# Designing a minibinder against a PIN domain-containing protein

The target was a PIN domain-containing protein from Coriobacteriales.

Target sequence: MLVDTNVWLDYFMGEGPQLDEICGLVAAAHHSKLTLLYAPTSAKDLFYLIPRRLRRTEGREGISYRPAAWACLRRLMEIATAAPLSFPECELARMLGKTFSDFEDNLILAAAETAKADYVVTQDRAFLASAPEVCVTPARAMELLGVSFGDE

Starting binder sequence: MFSRLYELFRRMGGRGAALLYAIEVFFKENPDEFPDAEELSIDELVERLTEEQVEEILEIAEDYLREAR

All structures and effects on binding described here were computed, and none was tested by experiment.

## Binder helices 3 and 4

The first mutant, I42L, was predicted to be tolerated. In helix 3, I42 had only grazed target R75 and E78, whereas leucine packed against R75 and made a backbone hydrogen bond to E78. These contacts brought no clear gain, so the template, meaning the best design so far, remained the starting sequence. Only replacements from an improved mutant were carried forward.

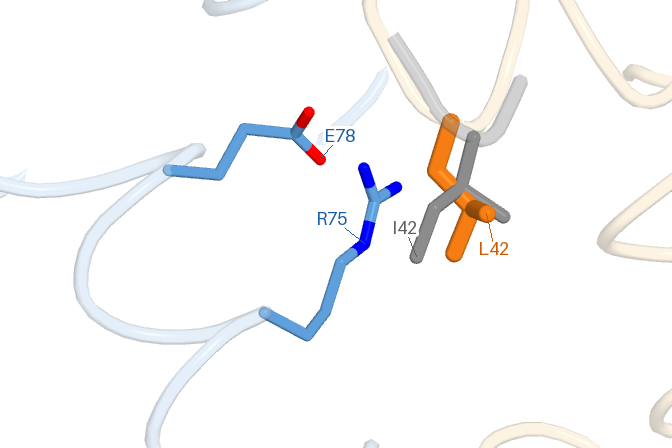
I42L beside target R75 and E78, with the old side chain in gray, the new one in orange and target residues in blue. Throughout, dashed lines are the polar contacts of just the one model drawn; the text goes by what most predictions agree on, which may be fewer bonds.

Y64W, in helix 4, left predicted affinity about the same. The tyrosine had hydrogen-bonded to the backbone of target S64 and A68 while resting on Y65 and A68. Tryptophan gave up those bonds but also covered target P67, so broader packing may have offset the loss.

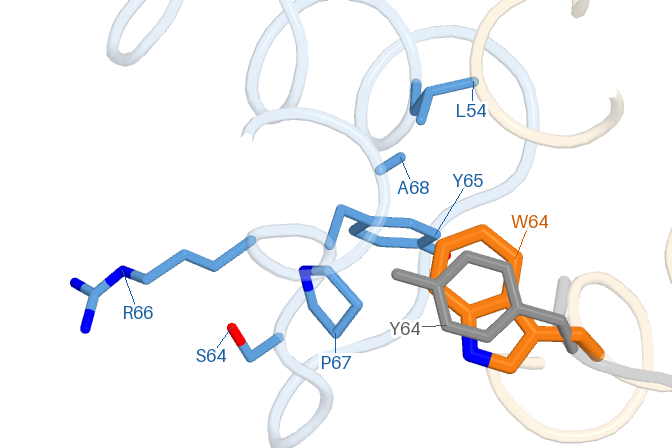
Y64W with target L54 and the stretch from S64 to A68.

The predicted effect of Y64V was also neutral. The short valine kept no stable contact with the target, although binder Y21 gained one with target A71. The design apparently did not depend on the tyrosine's hydrogen bonds.

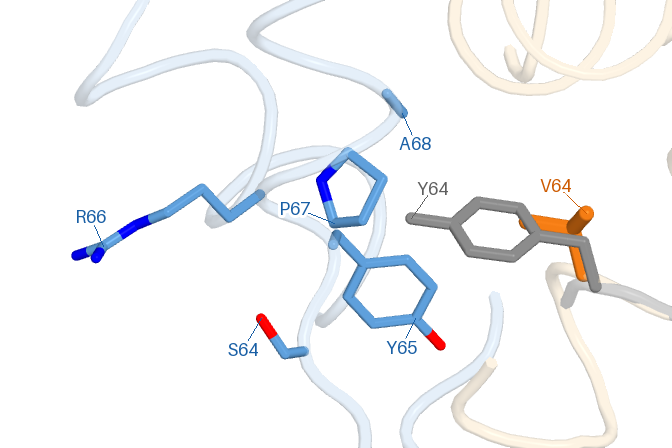
Y64V with target residues S64 to A68.

## Binder helix 2 and the surface around target F12

A17P was predicted to be advantageous, and this mutant became the template. Near the start of helix 2, alanine had made a backbone-to-backbone hydrogen bond with target F12. Proline, which has no amide hydrogen, lost that bond, but its ring nestled against target F12, M13, I50, L54, A68 and C72. Covering this nonpolar patch probably outweighed the loss, and proline is generally well accommodated in the first turn of a helix.

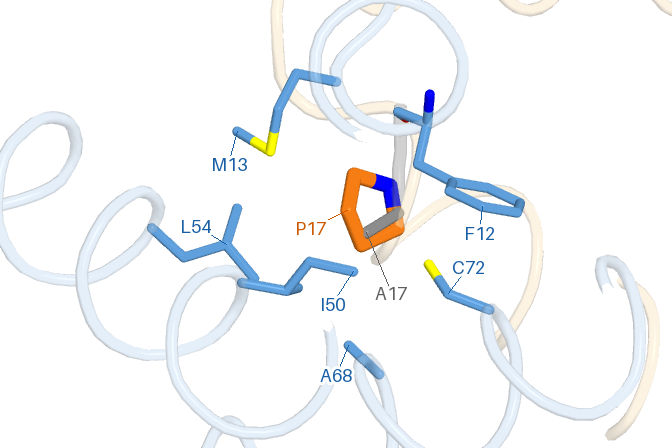
A17P among target F12, M13, I50, L54, A68 and C72.

## Charged and polar positions

R10K+D43R had little effect on predicted affinity. Binder R10 in helix 1 had formed a salt bridge with target D20, which lysine scarcely reached. In helix 3, R43 still lay against target H30, but lost both the aspartate's salt bridge to target R75 and its like-charge approach to E78. Relief of that repulsion may have partly paid for the lost bridges.

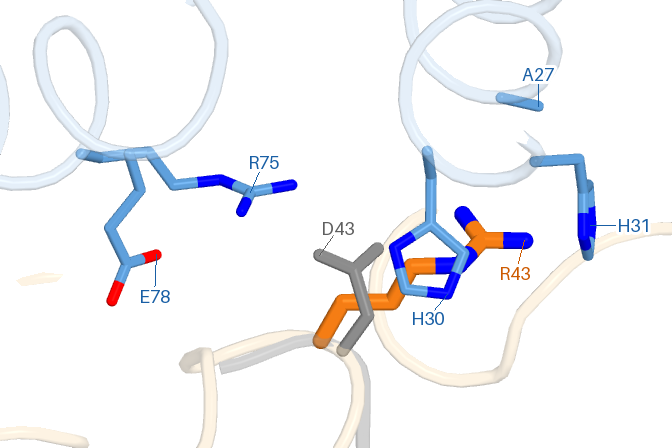
D43R with target A27, H30, H31, R75 and E78.

R66W was predicted to be tolerated, without benefit. In the template, this helix 4 arginine had no consistent partner, and tryptophan only brushed target R60 and I63, so its large ring apparently found little to cover. Binder A68 also lost its contact with target I63.

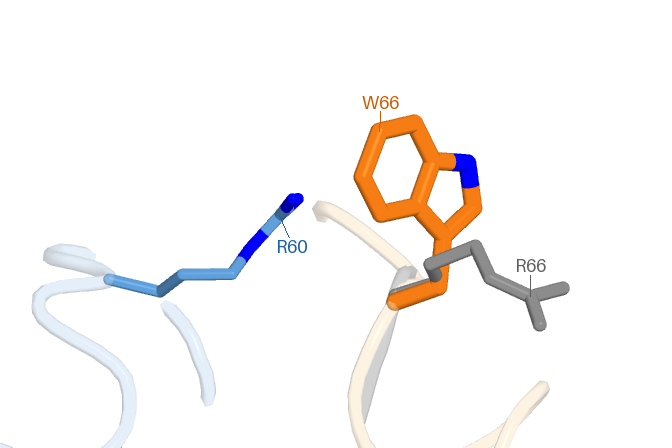
R66W near target R60.

For E44R, the predicted effect was neutral. Glutamate and arginine both leaned on target H30 from helix 3, suggesting that this contact was insensitive to charge. Binder A68 again came away from target I63.

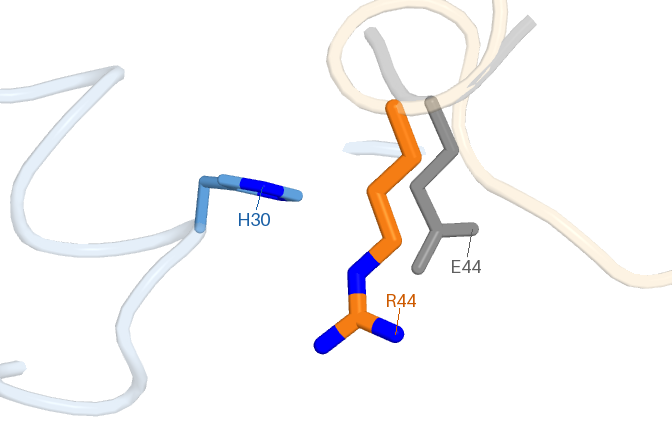
E44R beside target H30.

L5E+D43Y was expected to bind about as well as the template. In helix 1, L5 had hardly met target R75, whereas glutamate formed a salt bridge with it and a hydrogen bond with target Y11. Position 43 surrendered its own bridge to R75, with tyrosine instead packing against target A27 and H30 and hydrogen-bonding to H31. Binder G16 lost its backbone bond to target M13, and binder A68 its packing on target I63. Gains and losses seemed to cancel.

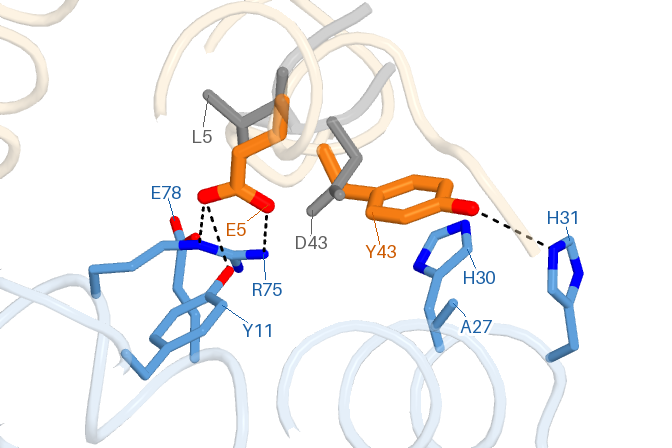
L5E and D43Y with target Y11, A27, H30, H31, R75 and E78.

## Contacts around target Y65 and Y11

With E44D+Y64F, predicted affinity rose, and both replacements entered the template. The shorter D44 turned packing against target H30 into a hydrogen bond. F64 lost the tyrosine's bond to the backbone of target S64, but extended its packing from target A68 to Y65 and P67, a surface suited to a nonpolar ring. Binder A68 lost contact with target I63. Neither replacement was tried alone, so the credit could not be divided.

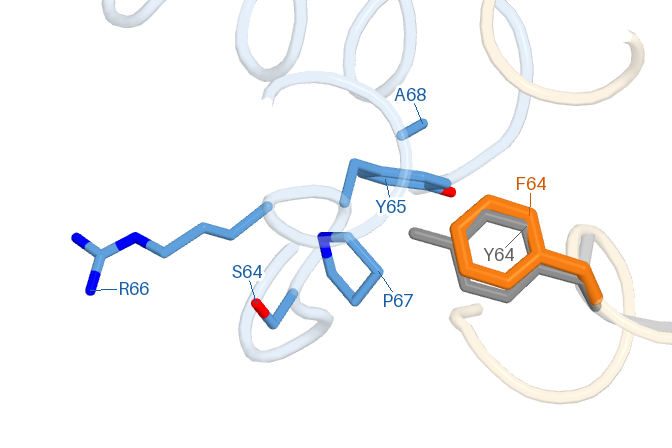
Y64F with target S64, Y65, R66, P67 and A68.

F9M+P17A left predicted affinity essentially unchanged. In helix 1, methionine contacted target F12 where phenylalanine had contacted Y11. A17 recovered its backbone bond to target F12 but gave up proline's extensive packing. Elsewhere, binder R15 settled against target L54 and T57, and binder L65 made a backbone hydrogen bond to target Y65. Since proline had helped on its own, the methionine or these new contacts may have compensated for its removal. The template kept P17.

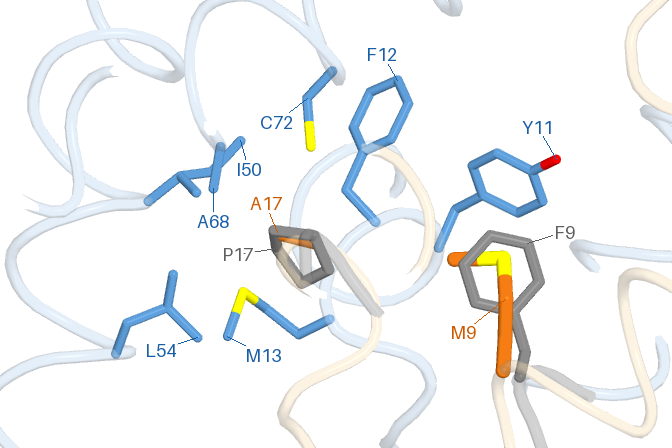
F9M and P17A with target Y11, F12, M13, I50, L54, A68 and C72.

F9L+L40V was expected to be a stronger binder and became the template. L9 rested on target Y11, as phenylalanine had, and loop position 40 remained at the margin of target E78. The contacts did not explain the improvement or show which replacement mattered.

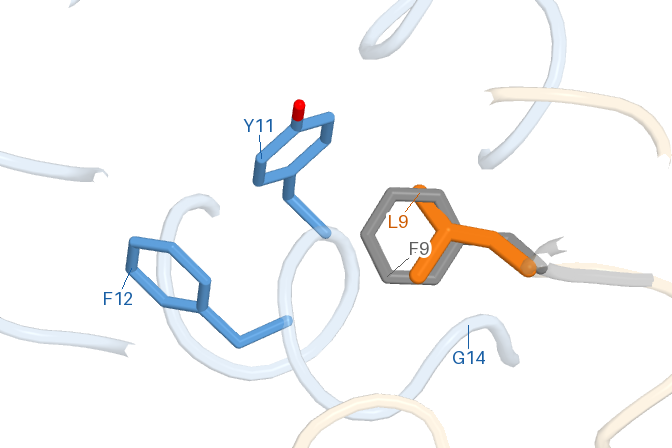
F9L beside target Y11, F12 and G14.

## The target helix bearing R74, R75 and E78

E24D+S41N was predicted to be tolerated but was not kept. In helix 2, D24 preserved the salt bridge to target R74 and lost contact with A71. Loop residue S41 had only skimmed target H30 and E78, while asparagine packed against both and hydrogen-bonded to H30 and R75. Binder I42 gained packing on target R75 and E78, and binder D43 no longer sat close to the like charge of E78. Why this richer network brought no gain was unclear.

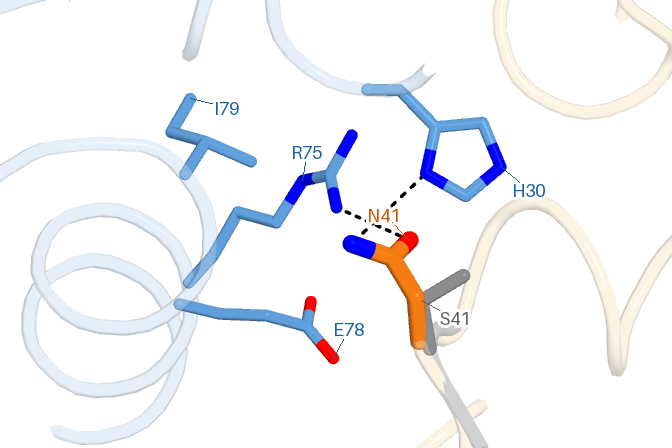
S41N with target H30, R75, E78 and I79.

I42L, tried on the newer template, again had a neutral predicted effect. Leucine kept the backbone hydrogen bond to target E78 and added packing on R75, while the close approach of binder D43 to target E78 disappeared. As before, extra contact with R75 was not enough.

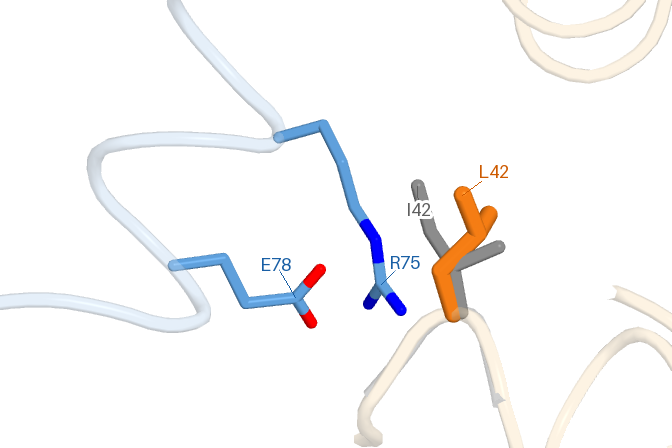
I42L next to target R75 and E78.

Predicted affinity held steady with E59Q. Neither side chain at this helix 4 position engaged the target consistently, which probably explained why removing the charge mattered so little.

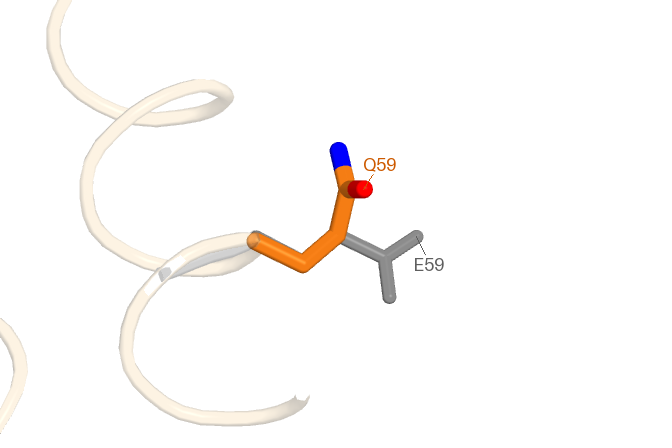
E59Q, with no target residue close enough to be drawn.

E24D alone was predicted to be tolerated, and the template stayed as it was. Aspartate again held target R74 through packing and a salt bridge while letting go of A71. Binder S41 and I42 gained packing on target E78 and R75, respectively. Either acidic side chain seemed long enough to serve R74.

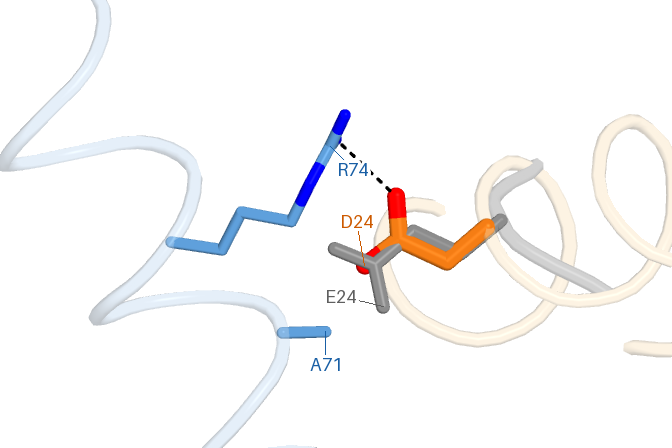
E24D with target A71 and R74.

## The nonpolar centre and the binder's termini

The predicted effect of P17F+I42Y was negative, and the pair was discarded. F17 restored the backbone bond to target F12 but packed only against M13 and L54, a fraction of the patch that proline had covered. Y42 kept the backbone bond to target E78 and spread over R74, R75 and E78.

The binder also shifted on the target. Its S3, G16 and L20 gained contacts with target H30, F12 and A71, respectively, while its Y6 lost hold of target L19 and D20. One or both of the bulky rings may have forced a less favorable fit.

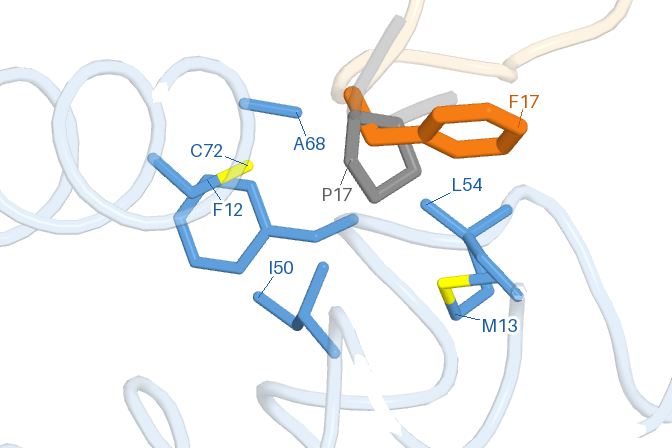
P17F among target F12, M13, I50, L54, A68 and C72.

L20F raised predicted affinity and was carried forward. In helix 2, leucine had lain against target F12, C72 and R75. Phenylalanine kept F12 and R75 and reached Y11 and A71 in place of C72. Binder L9 gained contact with target G14 and binder I42 with target R75, although binder Y6 left target L19. A broad, flat ring plausibly suited this site, where aromatic side chains and an arginine offered surfaces to pack against.

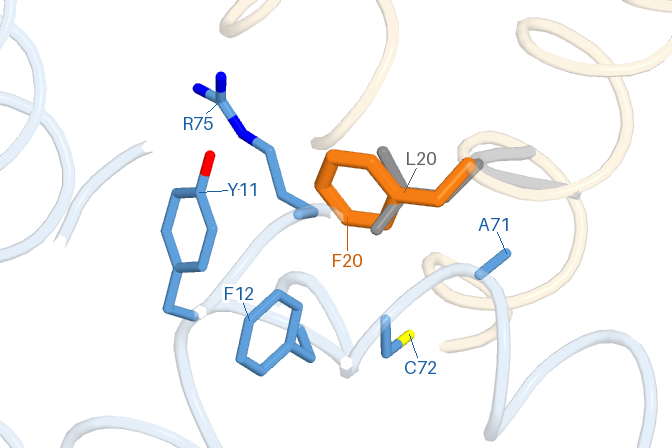
L20F with target Y11, F12, A71, C72 and R75.

M1P+A68G had a positive predicted effect and became the template. Position 1 merely exchanged a glancing contact with target G24 for one with D151. Binder A68 had packed against target I63 and Y65, and glycine lay only lightly along that loop. However, binder L65 and R69 gained backbone hydrogen bonds to target Y65 and S64, respectively. Binder F20 also reached target C72, while binder P17 lost target A68. Glycine's flexibility may have let the binder's tail pair with the loop, though its effect was not separated from that of M1P.

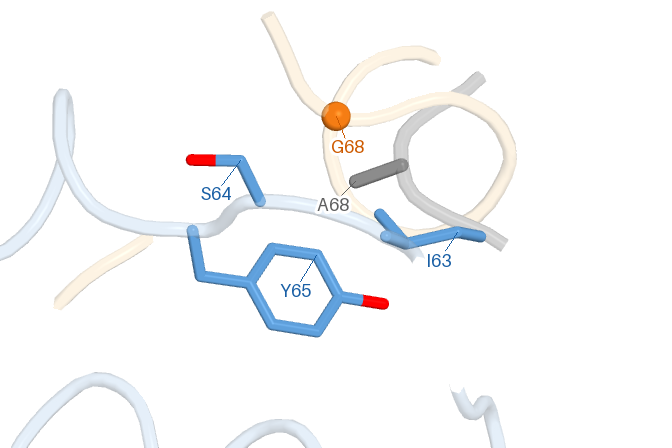
A68G beside target I63, S64 and Y65.

L9F+A18S was predicted to be severely damaging and was rejected. F9 retained leucine's contacts with target Y11 and G14 and added C23, while binder F20 lost target C72. In helix 2, position 18 only brushed target A68 with either side chain. These modest changes did not account for so large a fall. The ring might have crowded binder F20, or serine, a poorer helix former than alanine, might have unsettled helix 2.

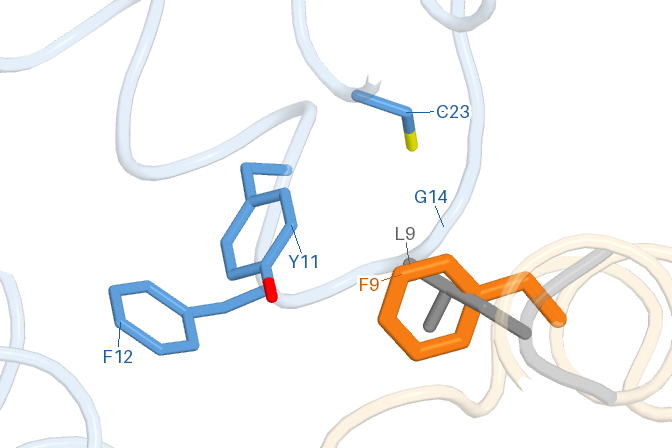
L9F with target Y11, F12, G14 and C23.

## The whole interface

The best design carried M1P+F9L+A17P+L20F+L40V+E44D+Y64F+A68G. It was expected to be a far stronger binder than the starting design, and its interface was modelled with confidence.

Final binder sequence: PFSRLYELLRRMGGRGPALFYAIEVFFKENPDEFPDAEEVSIDDLVERLTEEQVEEILEIAEDFLREGR

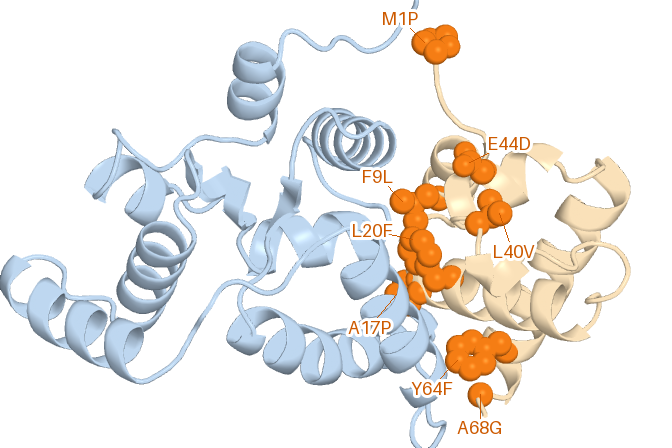
The final complex, with the target in pale blue, the binder in pale orange and side chains that differ from the start as orange spheres.

The predictions favored close nonpolar packing from binder helix 2. Proline at position 17 covered target F12, M13, I50, L54 and C72, and phenylalanine at 20 met target Y11, F12, C72 and R75. Each had helped as a single replacement. Leucine at binder position 9, aspartate at 44, phenylalanine at 64 and glycine at 68 were favored only within pairs, so the case for each was weaker.

Around this centre, the favored models matched polar groups. Binder Y6 and R10 engaged target D20, binder R15 paired with target E58, and acidic residues at binder positions 24 and 43 paired with target R74 and R75, although the bridges from 10 and 43 appeared dispensable. Short polar side chains at binder positions 41 and 44 hydrogen-bonded to target H30, and the binder's backbone bonded to target M13, S64 and Y65.

The predictions argued against bulky aromatic residues at binder positions 17 and 42 together, and most strongly against phenylalanine at 9 combined with serine at 18. Simply adding contacts from binder positions 41 to 43 offered no predicted advantage.